Interviewer: What surface does this minibinder cover on the DUF115 domain-containing protein from the TACK group?

The target is: MAQALVEEYRFGRIVIEGKAYERDVIVTPSGVLSPWWRKEGHLLTLEDLEEAAEAQVDCVVIGTGYSGMMEVLDDVVERFRKKGVKVYIADTRKAVEIYNQLVQKGAKVLAAFHLTC

The starting binder is: SKKKFFDLMIFFHKNVVWEDPKFGKEMPKVYIRAYAKGTKESAEETVEIIKKRLRYVAKNGKTKEDRKKAQEFLDFLENEYEEAVDLMLDIARQ

The two are predicted to dock like this:
């Protein structure tokens, strides 16, 4: 079953499968997890991904906020790359575009989208 | 309102980076440090930083529309200050 596309993203709001989310989301082939909280609100660590880090995916897309203000630790990137999983990091406006392009090409994607700053 | 506040945040972020693509990836350290603290005091500080930028854009913005919008948002922050601070704090803690 193909993953859902992101239908709309704007500051503080993302629409997936017709449902609007106003808190951060993790998107997997299985569905959407929201709200998604991090121990430190503008820092992404591997622990913050919890069970989603074990998802069987081709790539990971990380949206770092509308203006790209969320920092991603190198250990997050290295964990996925060691597993042969390609990692894309961009501000969330661009990350949504990357996510949709990958899903449209048939990739299985883990996405983590920070929706505000 | 929450909608007006979010519209303001979109406008502000556009105007923080509107002349330098590199600047958008290296947001001013003062704004980032204040915003990320997640305290009421730091939310107040962040609102003041935004007001300073809006005052600059209201006077110096490239288009009449930007100058008018900046003044409208500045008025919003001044008239609805406590709501703006509460909303700023809420988004800082996400």
């Amino acid at each position: 079953m193909a993953q859902a596309l992101v239908e709309e993203y704007r500051f503080g709001r993302i629409v997936i499968e017709g449902k609007a989310y106003e808190r951060d989301v993790i998107v997997t082939p299985s569905g959407v997890l929201s709200p998604w909280w991090r121990k430190e609100g503008h820092l992404l660590t591997l622990e913050d991904l919890e069970e989603a880090a074990e998802a069987q995916v081709d790539c990971v897309v990380i949206g770092t906020g509308y203006s790209g203000m969320m920092e991603v630790l190198d250990d997050v990137v290295e964990r996925f790359r060691k597993k042969g999983v390609k990692v894309y990091i961009a501000d969330t406006r661009k990350a949504v575009e990357i996510y949709n392009q990958l899903v449209q090409k048939g990739a299985k994607v883990l996405a983590a989208f920070h929706l505000t700053c | 309102s929450k909608k007006k506040f979010f519209d303001l945040m979109i406008f502000f972020h556009k105007n923080v980076v509107w002349e330098d693509p590199k600047f958008g990836k290296e947001m001013p350290k003062v704004y980032i440090r204040a915003y990320a603290k997640g305290t009421k005091e730091s939310a107040e500080e962040t609102v003041e930083i935004i007001k300073k930028r809006l005052r600059y854009v209201a006077k110096n913005g490239k288009t009449k529309e930007d100058r008018k919008k900046a003044q409208e948002f500045l008025d919003f922050l001044e008239n609805e200050y406590e709501e703006a601070v509460d909303l700023m704090l809420d988004i800082a803690r996400q």

Designer: The site is mostly loops, mixing the target's aromatic F11, W37 and Y66 with H42, M69 and charged residues such as R10, E22 and R23. Every structure and outcome here comes from computational prediction, and none has been confirmed by experiment.

Interviewer: What does Y35V do, in the binder's helix 2?

Designer: It scores below the start, which stays the running best. A large aromatic side chain becomes a small branched one, but neither design is placed reliably on the target, so contacts cannot explain the drop.

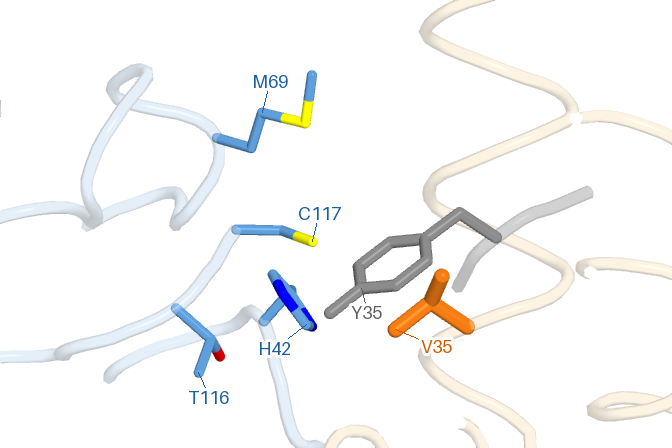
Y35V is shown with the old side chain in gray, the new one in orange, and target H42, M69, T116 and C117 in blue. In every panel, a dashed line is a polar contact in that particular model; the discussion ignores those that don't recur across predictions.

Interviewer: And Y31N, D90N and Q94F together?

Designer: Predicted binding is weaker than for the start. Helix 2 loses a ring, helix 5 loses a negative charge, and the last residue turns hydrophobic. The placement remains uncertain, and no one substitution can be blamed.

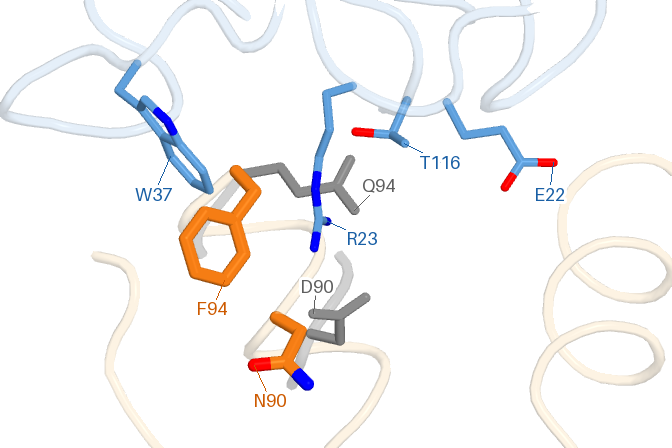
Q94F and D90N are shown with target E22, R23, W37 and T116.

Interviewer: How about G24K, Y35S and A92M?

Designer: This mutant scores above the start and becomes the running best, now with a well-defined position on the target. Binder S35 hydrogen-bonds to target H42, M92 in helix 5 grazes target G41, and K24 in helix 2 has no consistent partner. Serine may offer a small polar fit that tyrosine and valine cannot, but its share of the gain is unknown.

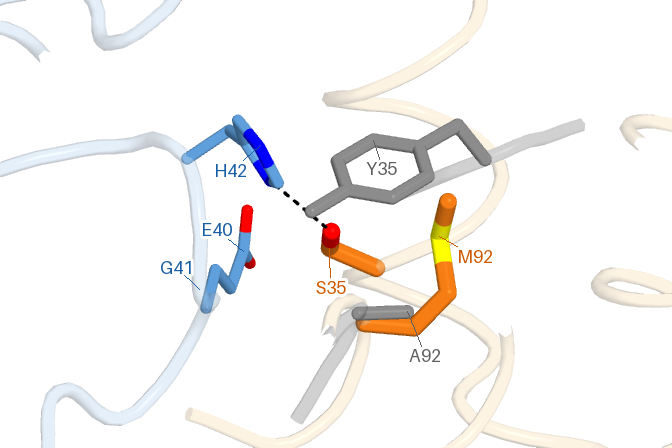
Y35S and A92M appear with target E40, G41 and H42, with the old binder laid onto the new pose.

Interviewer: What happens with P28M in helix 2?

Designer: It scores below the running best. The binder's proline rests against target M69, and with methionine the complex becomes uncertain. Methionine usually suits a helix better than proline, but that does not appear to be enough here.

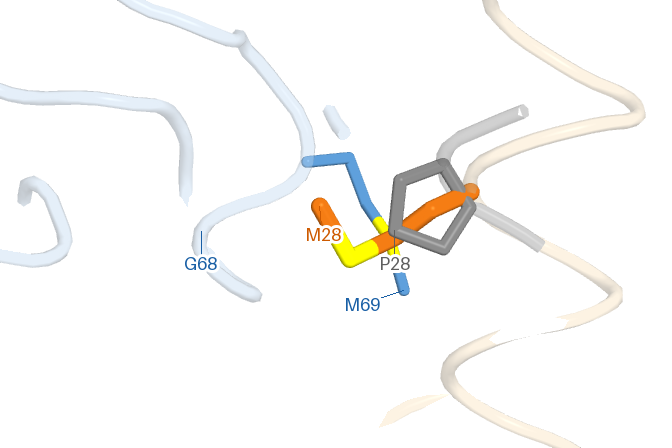
P28M is shown with target G68 and M69.

Interviewer: And I91M in helix 5?

Designer: It scores about level, so I91 stays. The longer methionine keeps isoleucine's contact with target T116 and also reaches C117. Binder W18 trades its packing on target R93 for a hydrogen bond to the backbone of target S67, and overall the changes bring no clear advantage.

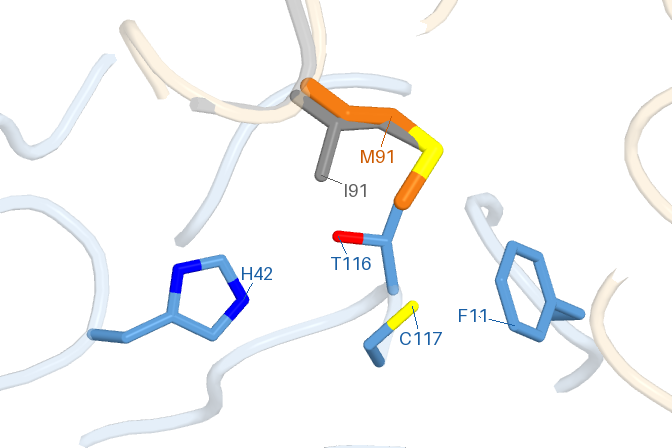
I91M appears among target F11, H42, T116 and C117.

Interviewer: What about Y31L, R93Y and Q94Y in the binder?

Designer: Predicted binding is weaker, and the placement becomes unreliable. In the running best, binder Y31 spans target H42, M69 and C117, while binder Q94 lies against target W37 and binder R93 just brushes it. Leucine may cover less of that surface than tyrosine, though the other two substitutions could also be responsible.

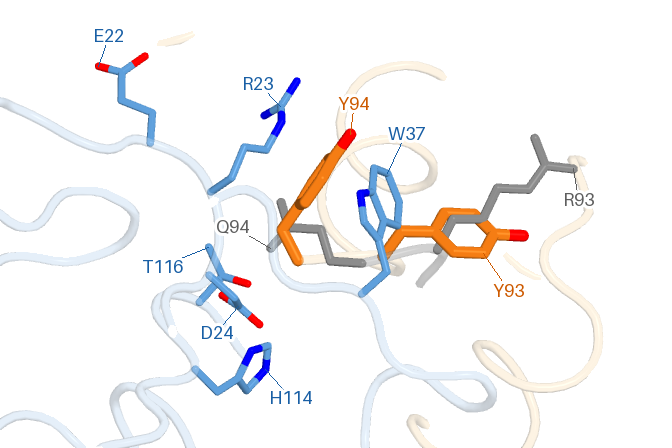
Q94Y and R93Y are shown with target residues including R23, D24 and W37.

Interviewer: How does I32H fare in helix 2?

Designer: Predicted binding is essentially unchanged, and I32 is retained. Isoleucine touches target H42, whereas histidine lies against target E40 and L43. Binder W18 makes the same trade as with I91M, binder K2 loses its salt bridge to target E22, and binder M9 leaves target F11.

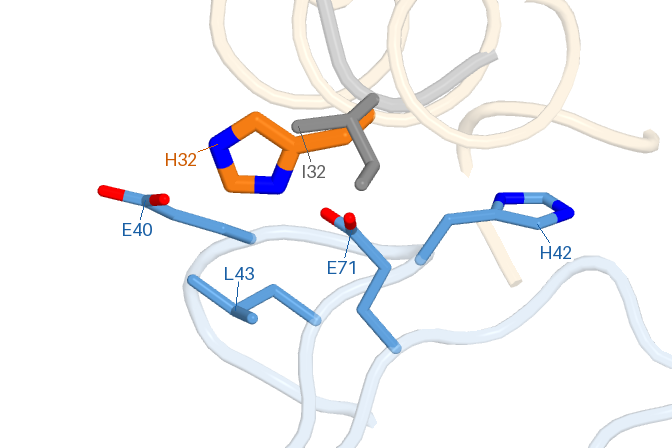
I32H appears with target E40, H42, L43 and E71.

Interviewer: And the combination of M9Q, H13Q and D90L?

Designer: That mutant scores below the running best and has no dependable placement. In helix 1, binder M9 packs against target F11 and binder H13 against target S67 and C117, while binder D90 forms a salt bridge with target R23. Leucine cannot make that bridge, and glutamine is more polar than methionine and lacks histidine's ring, so any of the three could contribute.

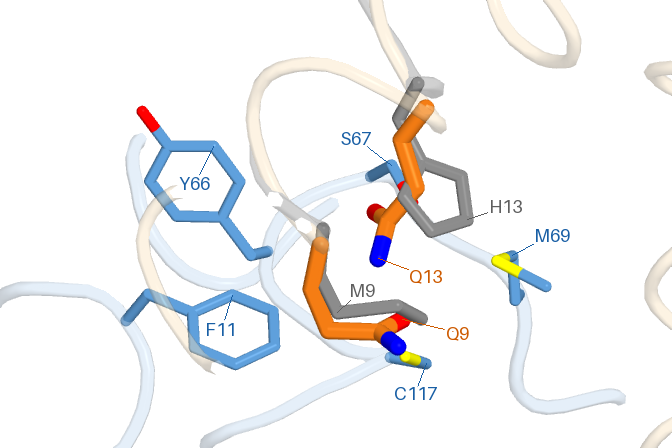
H13Q and M9Q are shown with target F11, Y66, S67, M69 and C117.

Interviewer: What does K2M do at the beginning of helix 1?

Designer: It weakens predicted binding. The binder's lysine pairs with target E22, and with uncharged methionine the binder's position is no longer clear. The salt bridge may help hold this end of the helix.

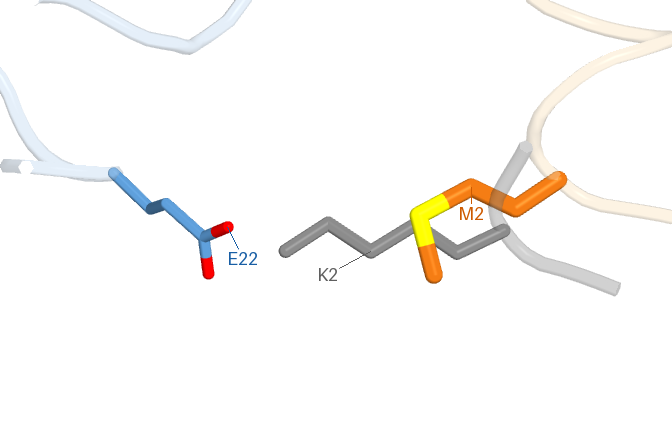
K2M is shown with target E22.

Interviewer: And F6Y, one turn along?

Designer: It scores above the running best and is carried forward. Both rings lie against target F11, and the only other difference is that binder W18 loses contact with target R93. Tyrosine adds a hydroxyl, but the contacts do not explain the gain.

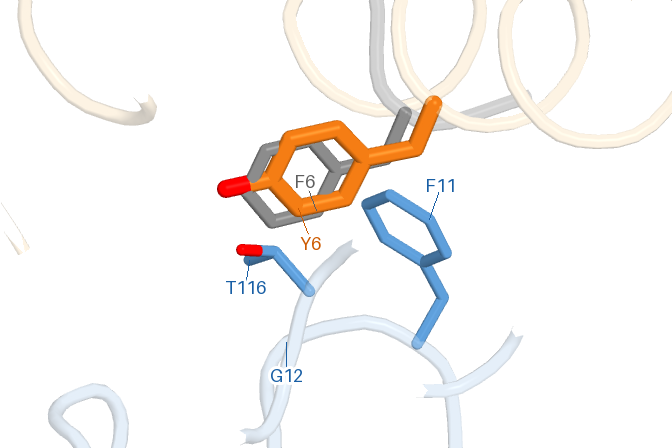
F6Y appears with target F11, G12 and T116.

Interviewer: What about I10F in the same helix?

Designer: It scores far below the running best. The binder's isoleucine sits against target F11 and Y66, and phenylalanine leaves the complex poorly defined. Aromatic neighbours do not guarantee that another ring will fit.

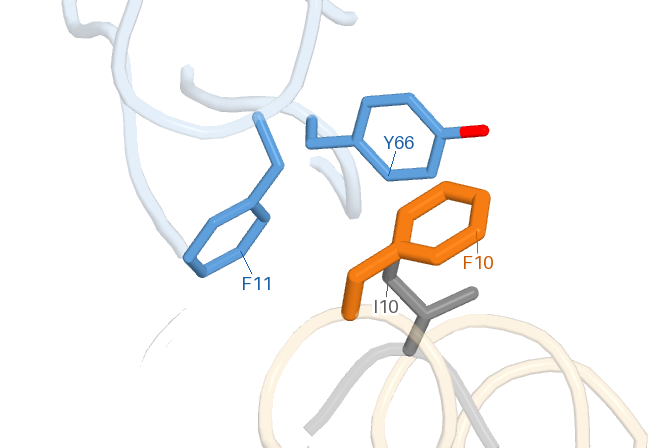
I10F is shown with target F11 and Y66.

Interviewer: How do Y6L, H13Q and Q94W do together?

Designer: Predicted binding is far weaker, with no trustworthy placement. The mutant removes the binder's Y6 ring from target F11 and enlarges the residue beside target W37. It also replaces binder H13, which hydrogen-bonds to target S67 and touches M69 and C117. Both mutants containing H13Q fall, but neither isolates it.

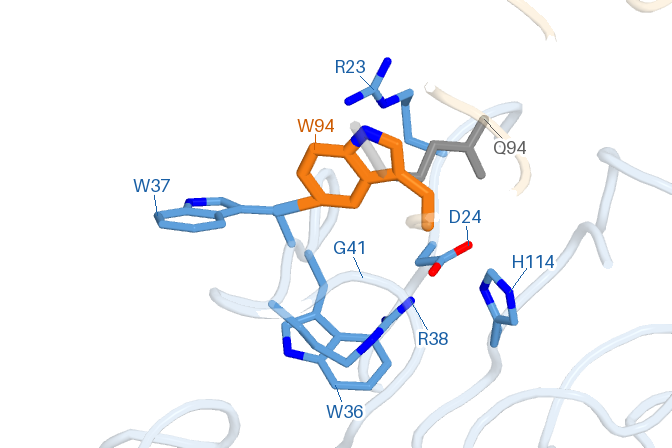
Q94W is shown with target residues including R23, D24, W37 and R38.

Interviewer: And P28L?

Designer: This scores far below the running best. As with methionine, replacing the proline beside target M69 leaves the binder's position in doubt. A larger hydrophobic side chain alone does not seem to suit this spot.

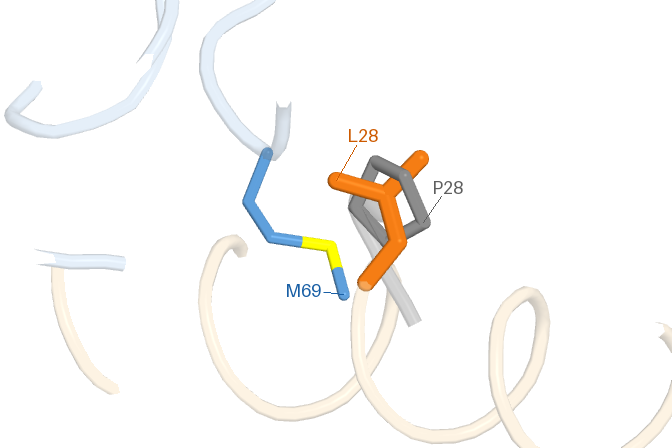
P28L appears with target M69.

Interviewer: What about I10L?

Designer: Predicted binding is much weaker, and the placement is again uncertain. Leucine matches isoleucine in size but branches differently. Taken with phenylalanine, this suggests that being hydrophobic is not enough beside target F11 and Y66.

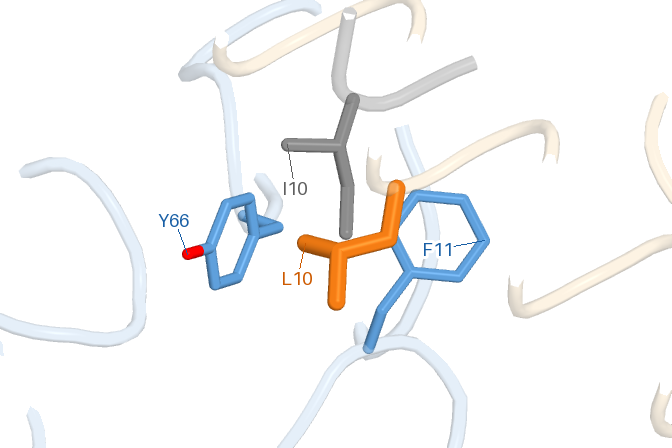
I10L is shown with target F11 and Y66.

Interviewer: How does P28K compare?

Designer: It scores far above the running best and takes its place. Lysine keeps the contact with target M69 and also reaches target E71. Binder Y6 gains target G12 and binder S35 settles against target H42, while binder I32 and A36 let go of target H42 and E40. Since methionine and leucine both score lower than proline, the benefit probably comes from a positive charge near the acidic E71, although no salt bridge is modelled.

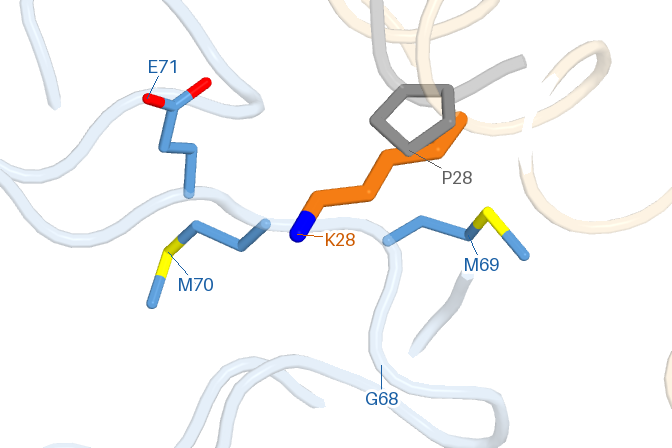
P28K appears with target G68, M69, M70 and E71.

Interviewer: And W18F in helix 1?

Designer: It scores below the running best. Phenylalanine keeps tryptophan's contact with target S67 and adds target R93, so the contacts give no obvious reason for the drop.

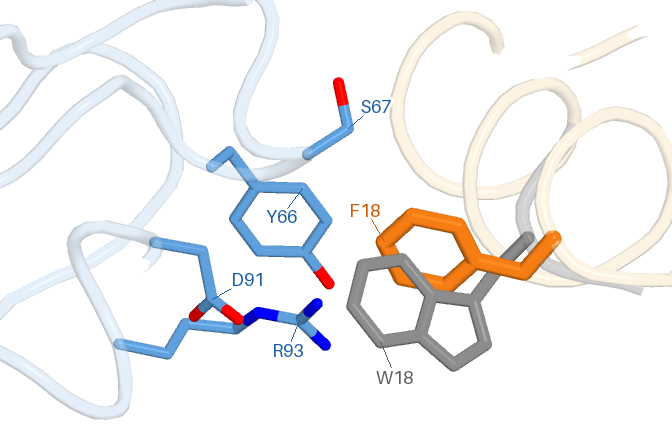
W18F is shown with target Y66, S67, D91 and R93.

Interviewer: What does H13L do?

Designer: It makes predicted binding far weaker. Leucine still touches target Y66 and S67 and adds F11, but loses the C117 contact and the hydrogen bond to S67. Other contacts shift too: binder W18 leaves target S67, for example, and binder Y31 gains a hydrogen bond to target H42. The loop around target S67 probably favors a polar ring that can both pack and hydrogen-bond.

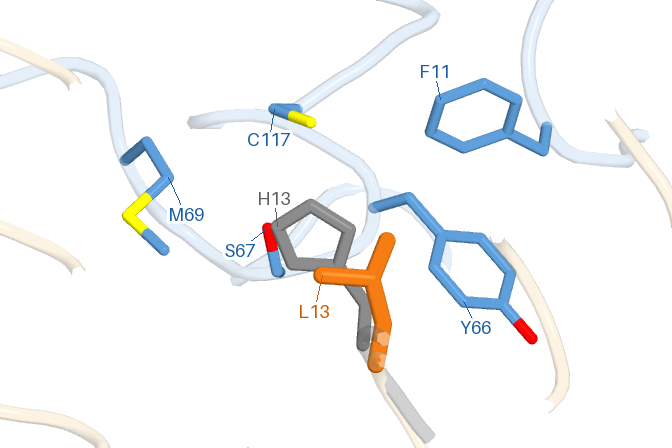
H13L appears among target F11, Y66, S67, M69 and C117.

Interviewer: And I10E?

Designer: Predicted binding is stronger, making this the running best. Isoleucine by now touches only target F11. Glutamate lies against target R10, F11 and Y66, forms a salt bridge with R10 and hydrogen-bonds to the F11 backbone. Binder H13, K14 and W18 gain target F11, Y66 and D91 respectively, while binder I91 loses target C117. The carboxylate plausibly satisfies polar partners that isoleucine, leucine and phenylalanine cannot.

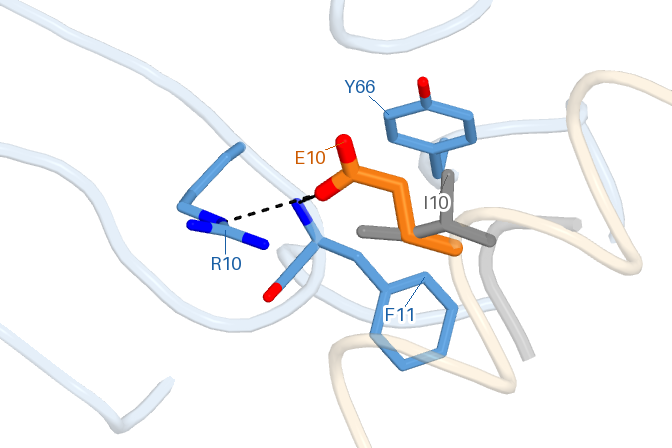
I10E is shown with target R10, F11 and Y66.

Interviewer: What about K14Q, W18F and M27F?

Designer: The mutant scores below the running best. Binder Q14 hydrogen-bonds to target Y66 where lysine packs against it, F18 adds target Y66 and R93, and F27 in helix 2 sits more fully on target M69. Among other shifts, binder K24 gains target S67, while binder K28 loses target E71 and binder Y6 loses target T116. W18F also scores lower alone, so it may contribute.

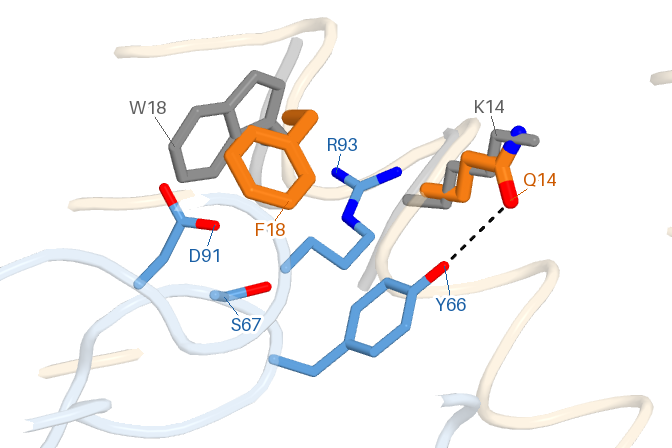
W18F and K14Q appear with target Y66, S67, D91 and R93.

Interviewer: Which design ranks highest overall?

Designer: The one carrying F6Y, I10E, G24K, P28K, Y35S and A92M. It scores far above the start, and its interface is predicted with confidence.

Its sequence is: SKKKFYDLMEFFHKNVVWEDPKFKKEMKKVYIRASAKGTKESAEETVEIIKKRLRYVAKNGKTKEDRKKAQEFLDFLENEYEEAVDLMLDIMRQ

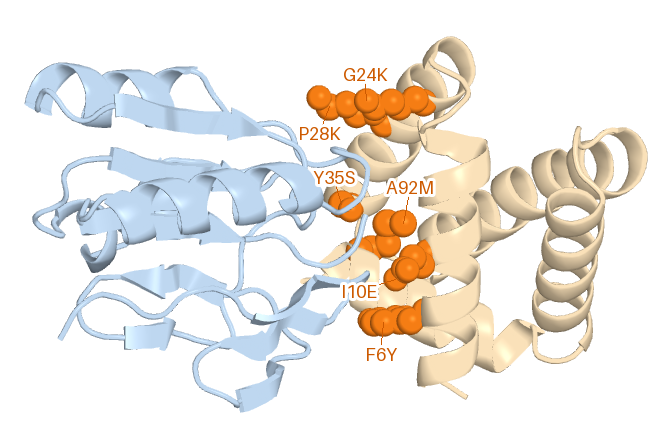
The whole final complex shows the target in pale blue and the binder in pale orange, with side chains that differ from the start as orange spheres.

Interviewer: So what does this target want from a binder?

Designer: The predictions favor packing around target F11 and M69, supported by matched charges and hydrogen bonds. In binder helix 1, that means lysine at 2 for target E22, tyrosine at 6 against target F11, glutamate at 10 for target R10, and histidine at 13 and tryptophan at 18 by target S67. In helix 2, they favor lysine at 28, reaching across target M69 to E71.

Other features are not tested alone: binder Y31 and S35 meet target H42, binder D7 and D90 pair with target R10 and R23, and binder Q94 makes a backbone hydrogen bond to target R38. Binder positions 32 and 91 tolerate histidine and methionine respectively.

The predictions disfavor methionine at 2, leucine or phenylalanine at 10, leucine at 13, phenylalanine at 18, and methionine or leucine at 28. On this surface, a side chain that packs while also meeting a polar partner tends to score above one that only packs.